Interviewer: The target is adenosylmethionine decarboxylase from a Thermodesulfobacteriota bacterium: MEGKTLLVNIYNVLPELLSSDEIVKLLLIRTIEAADMTPVLHTLQIAHFPIPVKDKGFRGEYGLSAGIVLIESHVYIHTWPEKNYMRYEMSSCKDFGEKKVLNVLKTILGNKIKIEYQAIPWEIKNE

The starting binder is an antibody Fv: VH: EVQLQQSGPELVRPGASMKISCKASGYSFMFDSMNWVKQSHGKNLEWIGLIYRLFDFTSYNQKFKGKATLTVDKSSSTAYMELLSLTSEDSAVYYCAREEYDRETGGYYTYWGQGTTLTVSS VL: QAVVTQESALTTSPGETVTLTCRSSTGDVADFGDVNWVQEKPDHLFTGLIGGTSSRFPGVPARFSGSLIGDKAALTITGAQTEDEAIYFCALWFPVAIVFGGGTKLTVL

Predicted structure:
């Protein structure tokens, strides 16, 4: 059984998109649809990173970390609004069109984004 | 052969609330959304919001937060929009529009309901 | 809060090519995700024409095409017909926010 993991770095993203639960949910929904994958609905998780204490430590920039289990594996998103940047990761034992997923990301996040990606093949051996 | 059937025209008093229904026939798609649009007298179109059946996810235009509430009855394939605290400025034609994603093009196809005329008497 | 601007009215003749444009107050239309075109005919009959900036909906005549021209979106009708007399709206589909243009009234004489 063969599969792959798509890793995507996305730059030049408007900060308000990266701090929106709505946008992150839509990214998950539309990319799962474009990849022809099947989500396990109750497994959707969204975490907001806490705002650091005002006087010390980590700055209060907001970030979202979100993911959902697929029958075929998983998809995850993490955002850094303060850096106009996010990561997108999809892993699946079912083949999928990487360009279809990337096109959805551009459609949702806008055409000014800059995408760098890598697809890493993997294999489950029968021994 | 998706058809969208909206509830009929309404005449209501200021301050009342009302709910518009939009029944979809011939489909049940996990990823499809139902959009709601206001057409003010003249021709202006304003997007009110959308609801996905998946996760009961909703998104609203900021102008309509607190004014409109979107829900779906999954068993009857009927979407609803409730409008609160009606004023004469809410008099308009309201549409539901079903969005269908096309994997080949990455675009959206929309199918529109026939519209529901709301008149808020002054 | 983008403002989407279209020509208020255009007049053409049967058989002519006419191009409707759609621009955003915030800059290049290509910076948005999808551009959609919707036709409104009398009695509030709305029909989707173009999605994904250039993809015709099923059943839409081939004379309709969508494109980008400079920093604008364009709907081109090649060989206009009298039944194409309608109001045409563009929509910038930013997936959690959709902004409509004011609509272009097309007259075919």
């Amino acid at each position: 059984m063969e599969g792959k993991t798509l890793l995507v770095n996305i730059y030049n993203v408007l900060p308000e998109l990266l701090s929106s639960d709505e946008i992150v949910k839509l990214l998950l929904i539309r990319t799962i649809e474009a990849a022809d994958m099947t989500p396990v609905l109750h497994t959707l998780q969204i975490a907001h990173f806490p705002i650091p204490v005002k006087d010390k430590g980590f700055r209060g920039e907001y970030g979202l970390s979100a993911g959902i289990v697929l029958i075929e594996s998983h998809v995850y998103i993490h955002t850094w609004p303060e850096k106009n940047y996010m990561r997108y990761e999809m892993s699946s034992c079912k083949d999928f069109g990487e360009k279809k997923v990337l096109n959805v990301l551009k459609t949702i996040l806008g055409n000014k984004i800059k995408i760098e990606y890598q697809a890493i093949p993997w294999e489950i051996k029968n021994e | 052969e998706v058809q969208l059937q909206q509830s009929g025209p309404e005449l209501v008093r200021p301050g009342a609330s009302m709910k518009i229904s939009c029944k979809a026939s011939g489909y049940s798609f996990m990823f499809d959304s139902m959009n709601w649009v206001k057409q003010s007298h003249g021709k202006n179109l304003e997007w009110i919001g959308l609801i996905y059946r998946l996760f009961d996810f909703t998104s609203y235009n900021q102008k309509f937060k607190g004014k409109a509430t979107l829900t779906v009855d999954k068993s009857s394939s009927t979407a609803y929009m409730e409008l609160l605290s009606l004023t004469s400025e809410d008099s308009a034609v309201y549409y539901c529009a079903r969005e269908e994603y096309d994997r080949e093009t990455g675009g959206y196809y929309t199918y529109w309901g026939q519209g529901t005329t709301l008149t808020v008497s002054s | 809060q983008a403002v989407v601007t279209q020509e208020s009215a255009l007049t053409t003749s049967p058989g002519e090519t006419v191009t409707l444009t759609c621009r955003s107050s915030t800059g290049d239309v290509a910076d948005f995700g999808d551009v959609n075109w919707v036709q409104e005919k009398p009695d509030h009959l709305f029909t989707g024409l173009i999605g994904g900036t250039s993809s015709r909906f099923p059943g839409v005549p081939a004379r309709f095409s969508g494109s980008l021209i400079g920093d604008k979106a364009a709907l081109t009708i090649t060989g206009a017909q009298t039944e194409d007399e309608a109001i045409y709206f563009c929509a910038l589909w930013f997936p959690v926010a959709i902004v409509f243009g004011g609509g272009t009234k097309l007259t075919v004489l």

Where does it sit?

Designer: On a mostly helical surface, where hydrophobic L26, I29 and I108 lie among charged residues such as R30, E33 and K100, with loops supplying D36, N111 and K112. Binder residues are marked HC or LC, for heavy or light chain, and numbered sequentially along each; unmarked residues are the target's. Every structure and binding effect here is computed, not measured.

Interviewer: LC A97, in CDR-L3, makes no lasting target contact. What would you expect LC A97H to do to binding?

Designer: Probably strengthen it, so this mutant becomes the template. Histidine makes no lasting contact either. HC F57 gains contact with I29, but the cause of the improvement is unclear.

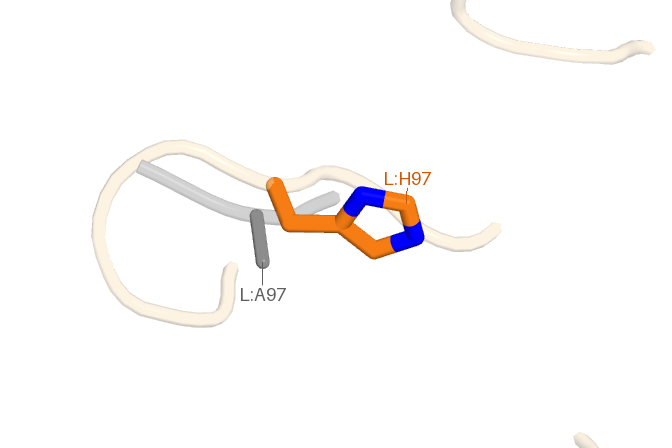
LC A97H, with the old side chain gray and the new one orange; target residues, blue in close-ups, are too distant to appear. In every panel, a dashed line is a polar contact in that particular model; some don't hold up in repeat predictions, and the text doesn't count them.

Interviewer: HC Y108, in CDR-H3, lies against R30 and hydrogen-bonds to it. What does HC Y108N do to affinity?

Designer: Reduces it, by prediction. Asparagine only grazes R30, and is probably too short to replace the tyrosine.

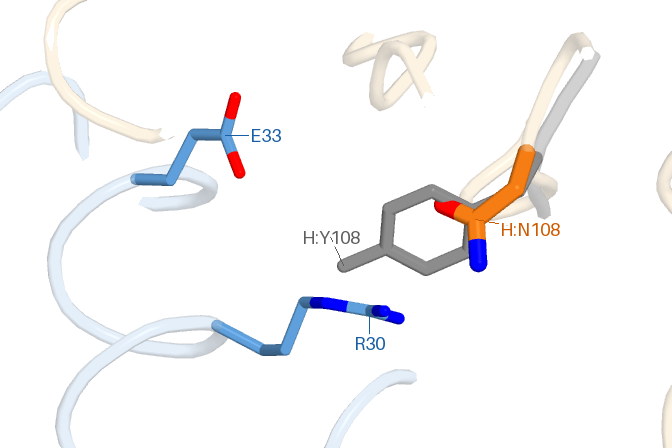
HC Y108N with target R30 and E33.

Interviewer: If the binder carried HC Y108F instead, keeping the ring, would binding get stronger?

Designer: No, it is predicted to weaken. Phenylalanine rests against R30 and T107 without the hydrogen bond, suggesting that the hydroxyl matters in this template.

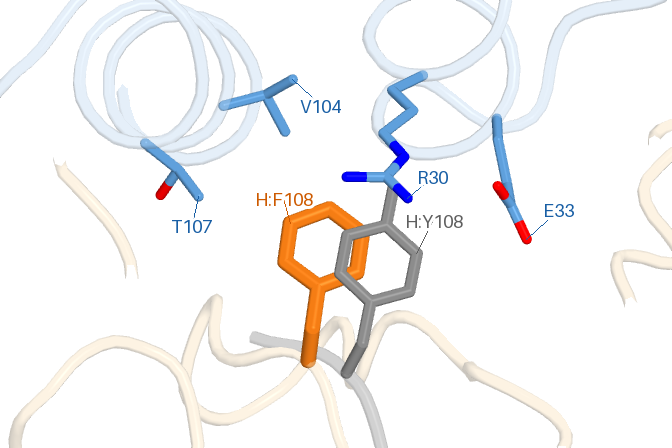
HC Y108F with target R30, E33, V104 and T107.

Interviewer: HC R103, in CDR-H3, forms a salt bridge with D36 and hydrogen-bonds to the E33 backbone, while its own backbone bonds to K100. What would you expect from HC R103S?

Designer: Probably weaker binding. Serine touches A34 and K100, and its backbone bonds to target N103, but it seems too short for E33 and D36. HC Y101 also loses its packing, which new contacts elsewhere apparently cannot offset.

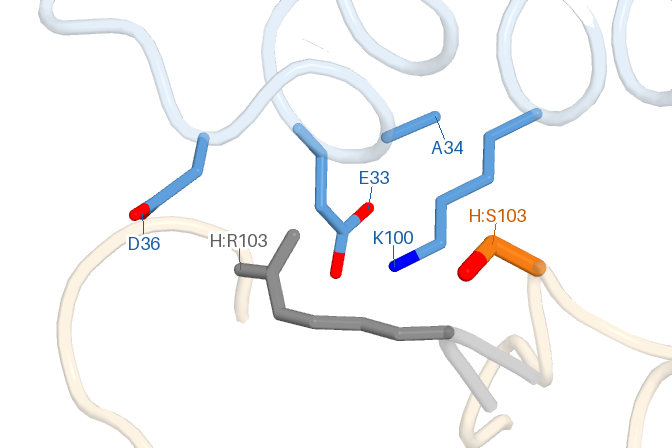
HC R103S with target E33, A34, D36 and K100.

Interviewer: HC F57, in CDR-H2, lies across E22, K25, L26 and I29. What does HC F57Y do to affinity?

Designer: Lowers it, in the model. Tyrosine touches the same residues, so the contacts don't explain the loss.

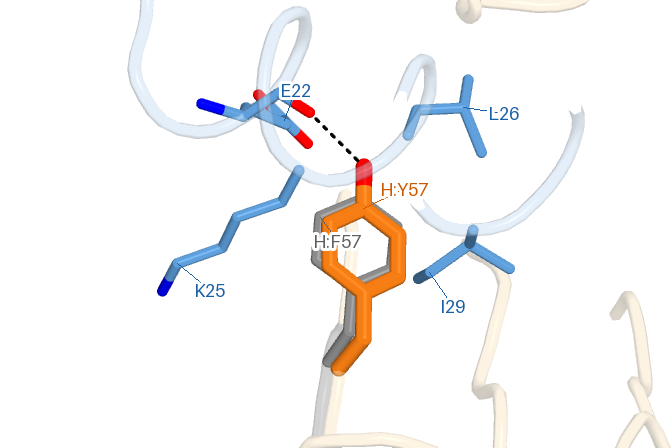
HC F57Y with target E22, K25, L26 and I29.

Interviewer: HC G106, in CDR-H3, has no consistent partner on the target. Would HC G106L make binding stronger?

Designer: No, weaker binding is predicted. Leucine reaches K100, but the HC R103 backbone loses its bond to that lysine, and HC F57 loses I29. The added bulk may disturb the loop.

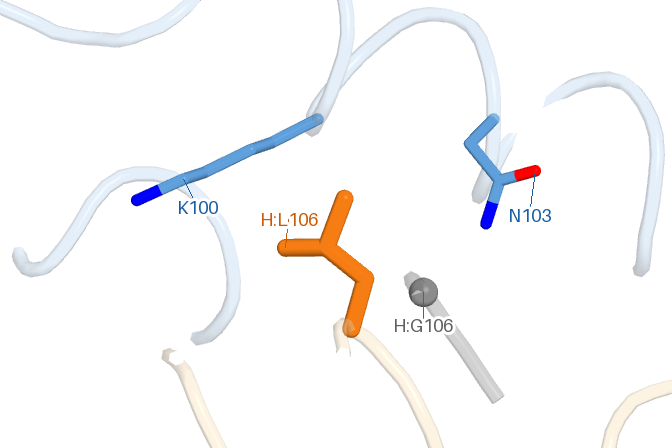
HC G106L with target K100 and N103.

Interviewer: HC Y101, in the same loop, rests on E33 and A34. What do you expect HC Y101R to do?

Designer: Probably weaken binding greatly. The mutant cannot be placed reliably on the target, so its contacts are unknown. Presumably a flexible, charged chain cannot replace the ring's packing against the helix.

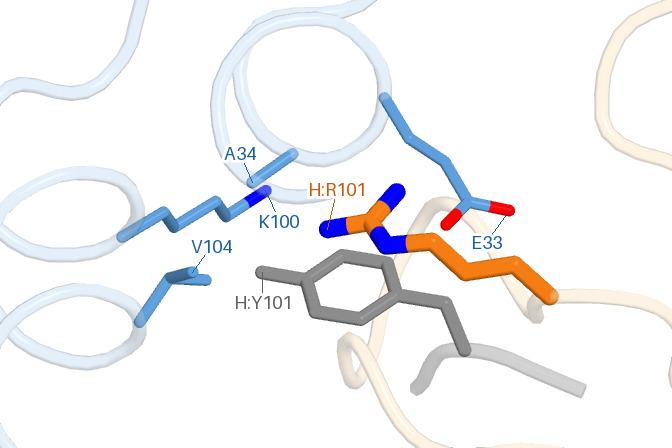
HC Y101R with target E33, A34, K100 and V104.

Interviewer: HC Y52, in CDR-H2, touches L26 and I29 and hydrogen-bonds to R30. How does HC Y52P affect affinity?

Designer: Predicted affinity falls sharply, and no trustworthy arrangement of the complex emerges. Proline removes both aromatic ring and hydroxyl, and may also distort the backbone.

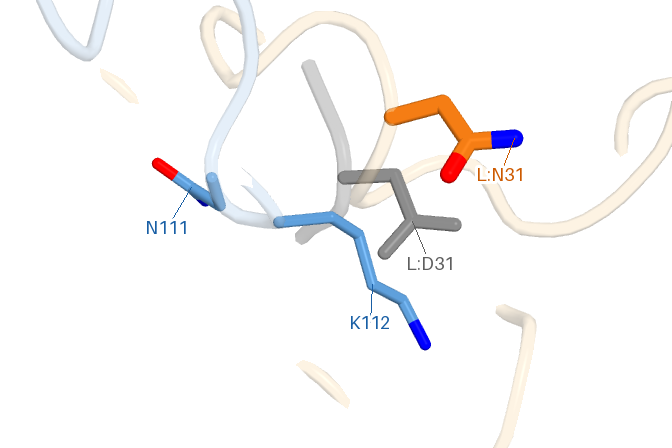
HC Y52P with target L26, I29 and R30.

Interviewer: LC D31, in CDR-L1, lies against K112 and forms a salt bridge with it. With LC D31N, would binding get stronger?

Designer: No, it is expected to weaken. Asparagine only brushes G110 and K112, and the LC A30 backbone loses its bond to N111. LC D28 picks up a salt bridge to K112, but apparently cannot make up for the missing charge.

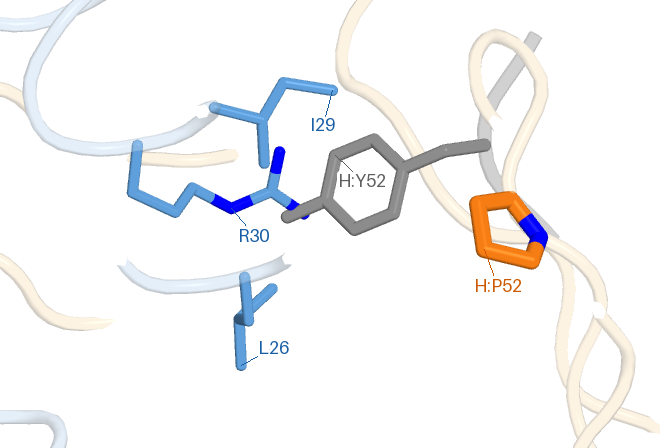
LC D31N with target N111 and K112.

Interviewer: HC F31, in CDR-H1, nestles against I29, I32 and E33. What would you expect of HC F31Y?

Designer: Probably weaker binding. Tyrosine keeps E33 and hydrogen-bonds to the M37 backbone but leaves both isoleucines, while HC M30 loses P39 and HC Y52 loses L26. The new bond seems a poor trade for that hydrophobic packing.

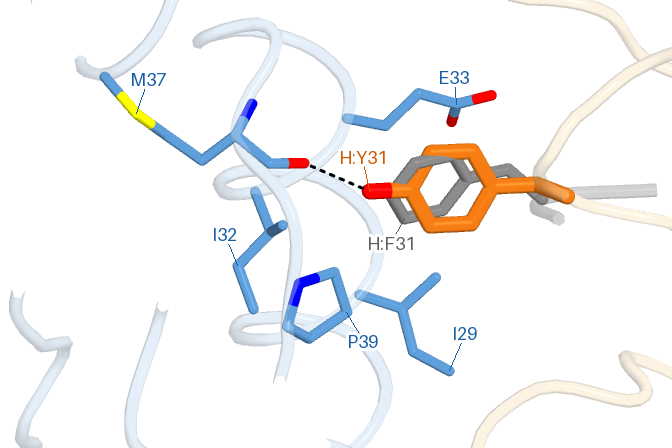
HC F31Y with target I29, I32, E33, M37 and P39.

Interviewer: Back to HC R103, with its D36 salt bridge and bonds to E33 and K100. What does HC R103Q do to affinity?

Designer: Raises it greatly, by prediction, and it joins LC A97H in the template. Glutamine gives up the salt bridge but still touches D36, keeps the E33 and K100 bonds, and adds a side-chain hydrogen bond to K100. The HC F55 backbone also bonds to K25. Glutamine plausibly offers the reach serine lacks without putting a positive charge beside K100.

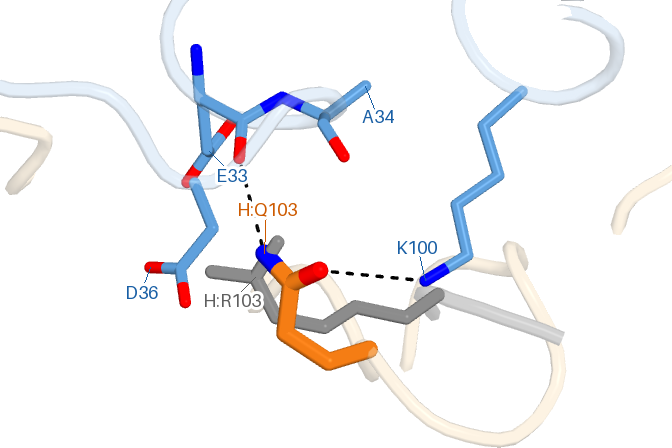
HC R103Q with target E33, A34, D36 and K100.

Interviewer: LC P95, in CDR-L3, touches L17 in this template. Would LC P95G strengthen binding?

Designer: Yes, the model says so, and the mutation enters the template. Glycine bonds backbone to backbone with I108, perhaps because the loop is freer. CDR-L1 now bonds to N111 through LC F32 and LC G33 instead of LC A30 and LC D31, and LC D28 pairs with K112. HC Y108, however, stops resting on R30.

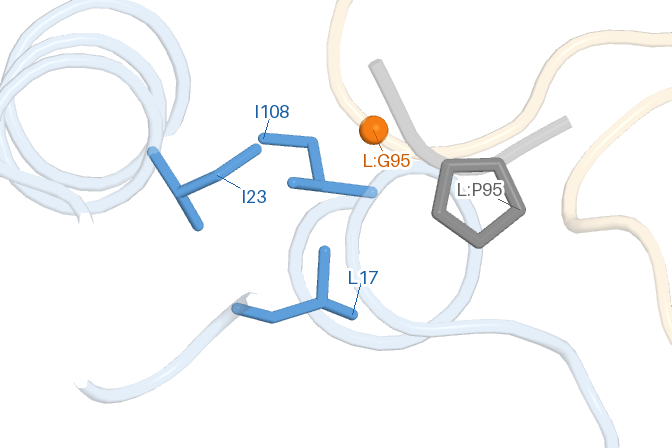
LC P95G with target L17, I23 and I108.

Interviewer: HC Q103 now touches D36, bonds to the E33 backbone and holds K100 through its own backbone. What would you expect from HC Q103V?

Designer: Probably much weaker binding. Valine only leans on K100, while HC F55 loses K25 and LC F94 loses L109. As with serine, the side chain likely falls short, and this one cannot hydrogen-bond at all.

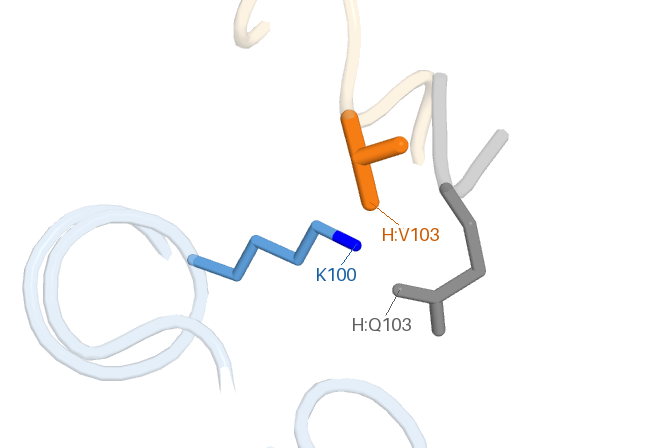
HC Q103V with target K100, the old binder laid onto the new pose.

Interviewer: LC G33, in CDR-L1, bonds to N111 through its backbone. What does LC G33N do to affinity?

Designer: Reduces the computed affinity. Asparagine finds no stable partner, and both LC D28 and LC D31 lose their salt bridges to K112, although HC Y108 regains R30. The loop may need glycine to hold this shape.

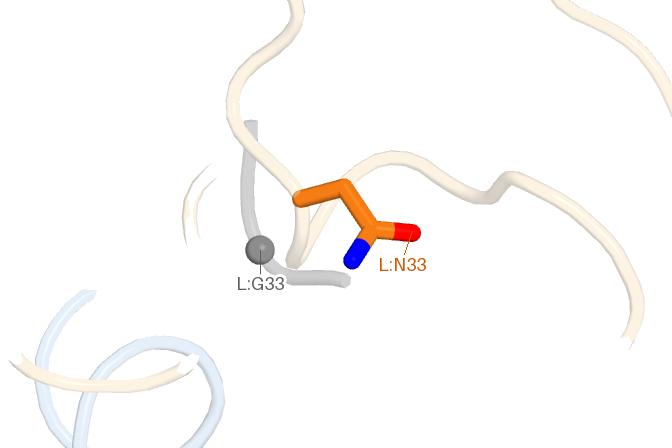
LC G33N, the old binder laid onto the new pose, with no target residue near enough to draw.

Interviewer: LC H97 has no lasting target contact. If the binder carried LC H97G, would it bind more strongly?

Designer: No, predicted binding stays about the same, and the template keeps histidine. Glycine also stays clear of the target, and HC F55 loses K25. Why histidine beats alanine yet ties with glycine remains unexplained.

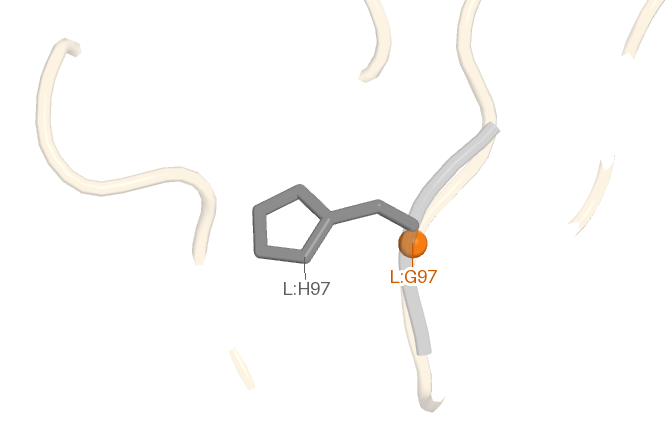
LC H97G, with no target residue near enough to draw.

Interviewer: HC M30, in CDR-H1, rests on P39. What would you expect HC M30I to do, if anything?

Designer: Probably nothing, so methionine stays. Isoleucine covers P39 too, suggesting that either hydrophobic side chain serves, though LC F32 loses its bond to the N111 backbone.

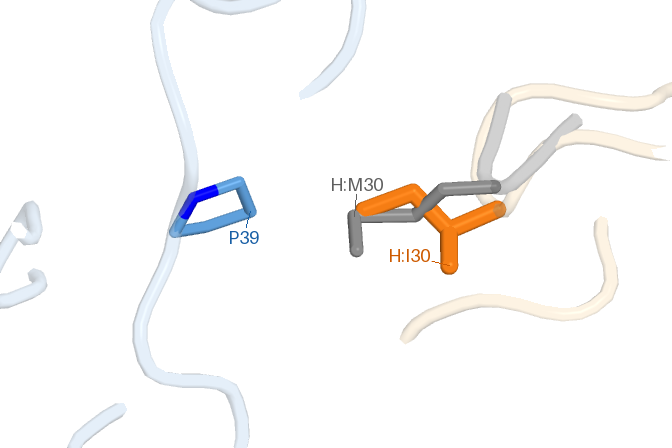
HC M30I with target P39.

Interviewer: Which design comes out best overall?

Designer: The one carrying HC R103Q + LC P95G + LC A97H, predicted to bind far more strongly than the start: VH: EVQLQQSGPELVRPGASMKISCKASGYSFMFDSMNWVKQSHGKNLEWIGLIYRLFDFTSYNQKFKGKATLTVDKSSSTAYMELLSLTSEDSAVYYCAREEYDQETGGYYTYWGQGTTLTVSS VL: QAVVTQESALTTSPGETVTLTCRSSTGDVADFGDVNWVQEKPDHLFTGLIGGTSSRFPGVPARFSGSLIGDKAALTITGAQTEDEAIYFCALWFGVHIVFGGGTKLTVL

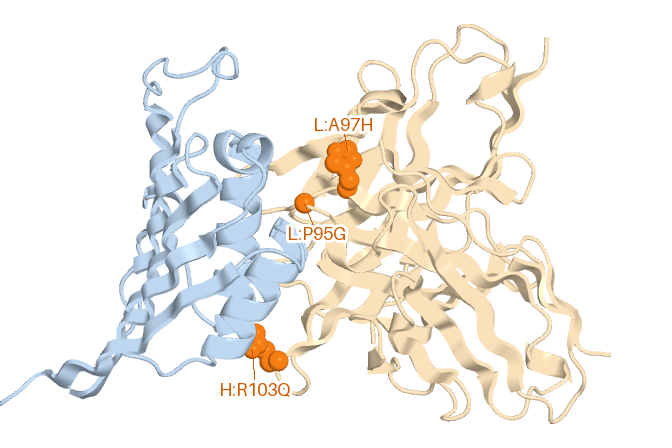
The final complex, target pale blue and binder pale orange, with side chains that differ from the start as orange spheres.

Interviewer: So what does this target want from a binder?

Designer: The predictions favor aromatic rings along the helix from E22 to A34: phenylalanine at HC 31 and HC 57, and tyrosine at HC 52 and HC 101. Tyrosine is also preferred at HC 108, though its R30 contact fades in the final complex. HC L54, HC F55 and LC F94 add hydrophobic packing and HC E99 pairs with R30, but no mutant tests them.

At HC 103 they favor a long, neutral hydrogen-bonding side chain that reaches the E33 backbone. On the light chain, they favor a negative charge at LC 31 for K112, and glycines at LC 33 and LC 95, whose backbones meet N111 and I108. HC 30 and LC 97 allow some variation. They argue against adding hydroxyls to the two tested phenylalanines, removing the tyrosine rings, putting a short side chain at HC 103, neutralizing LC D31, or adding bulk at HC G106 or LC G33.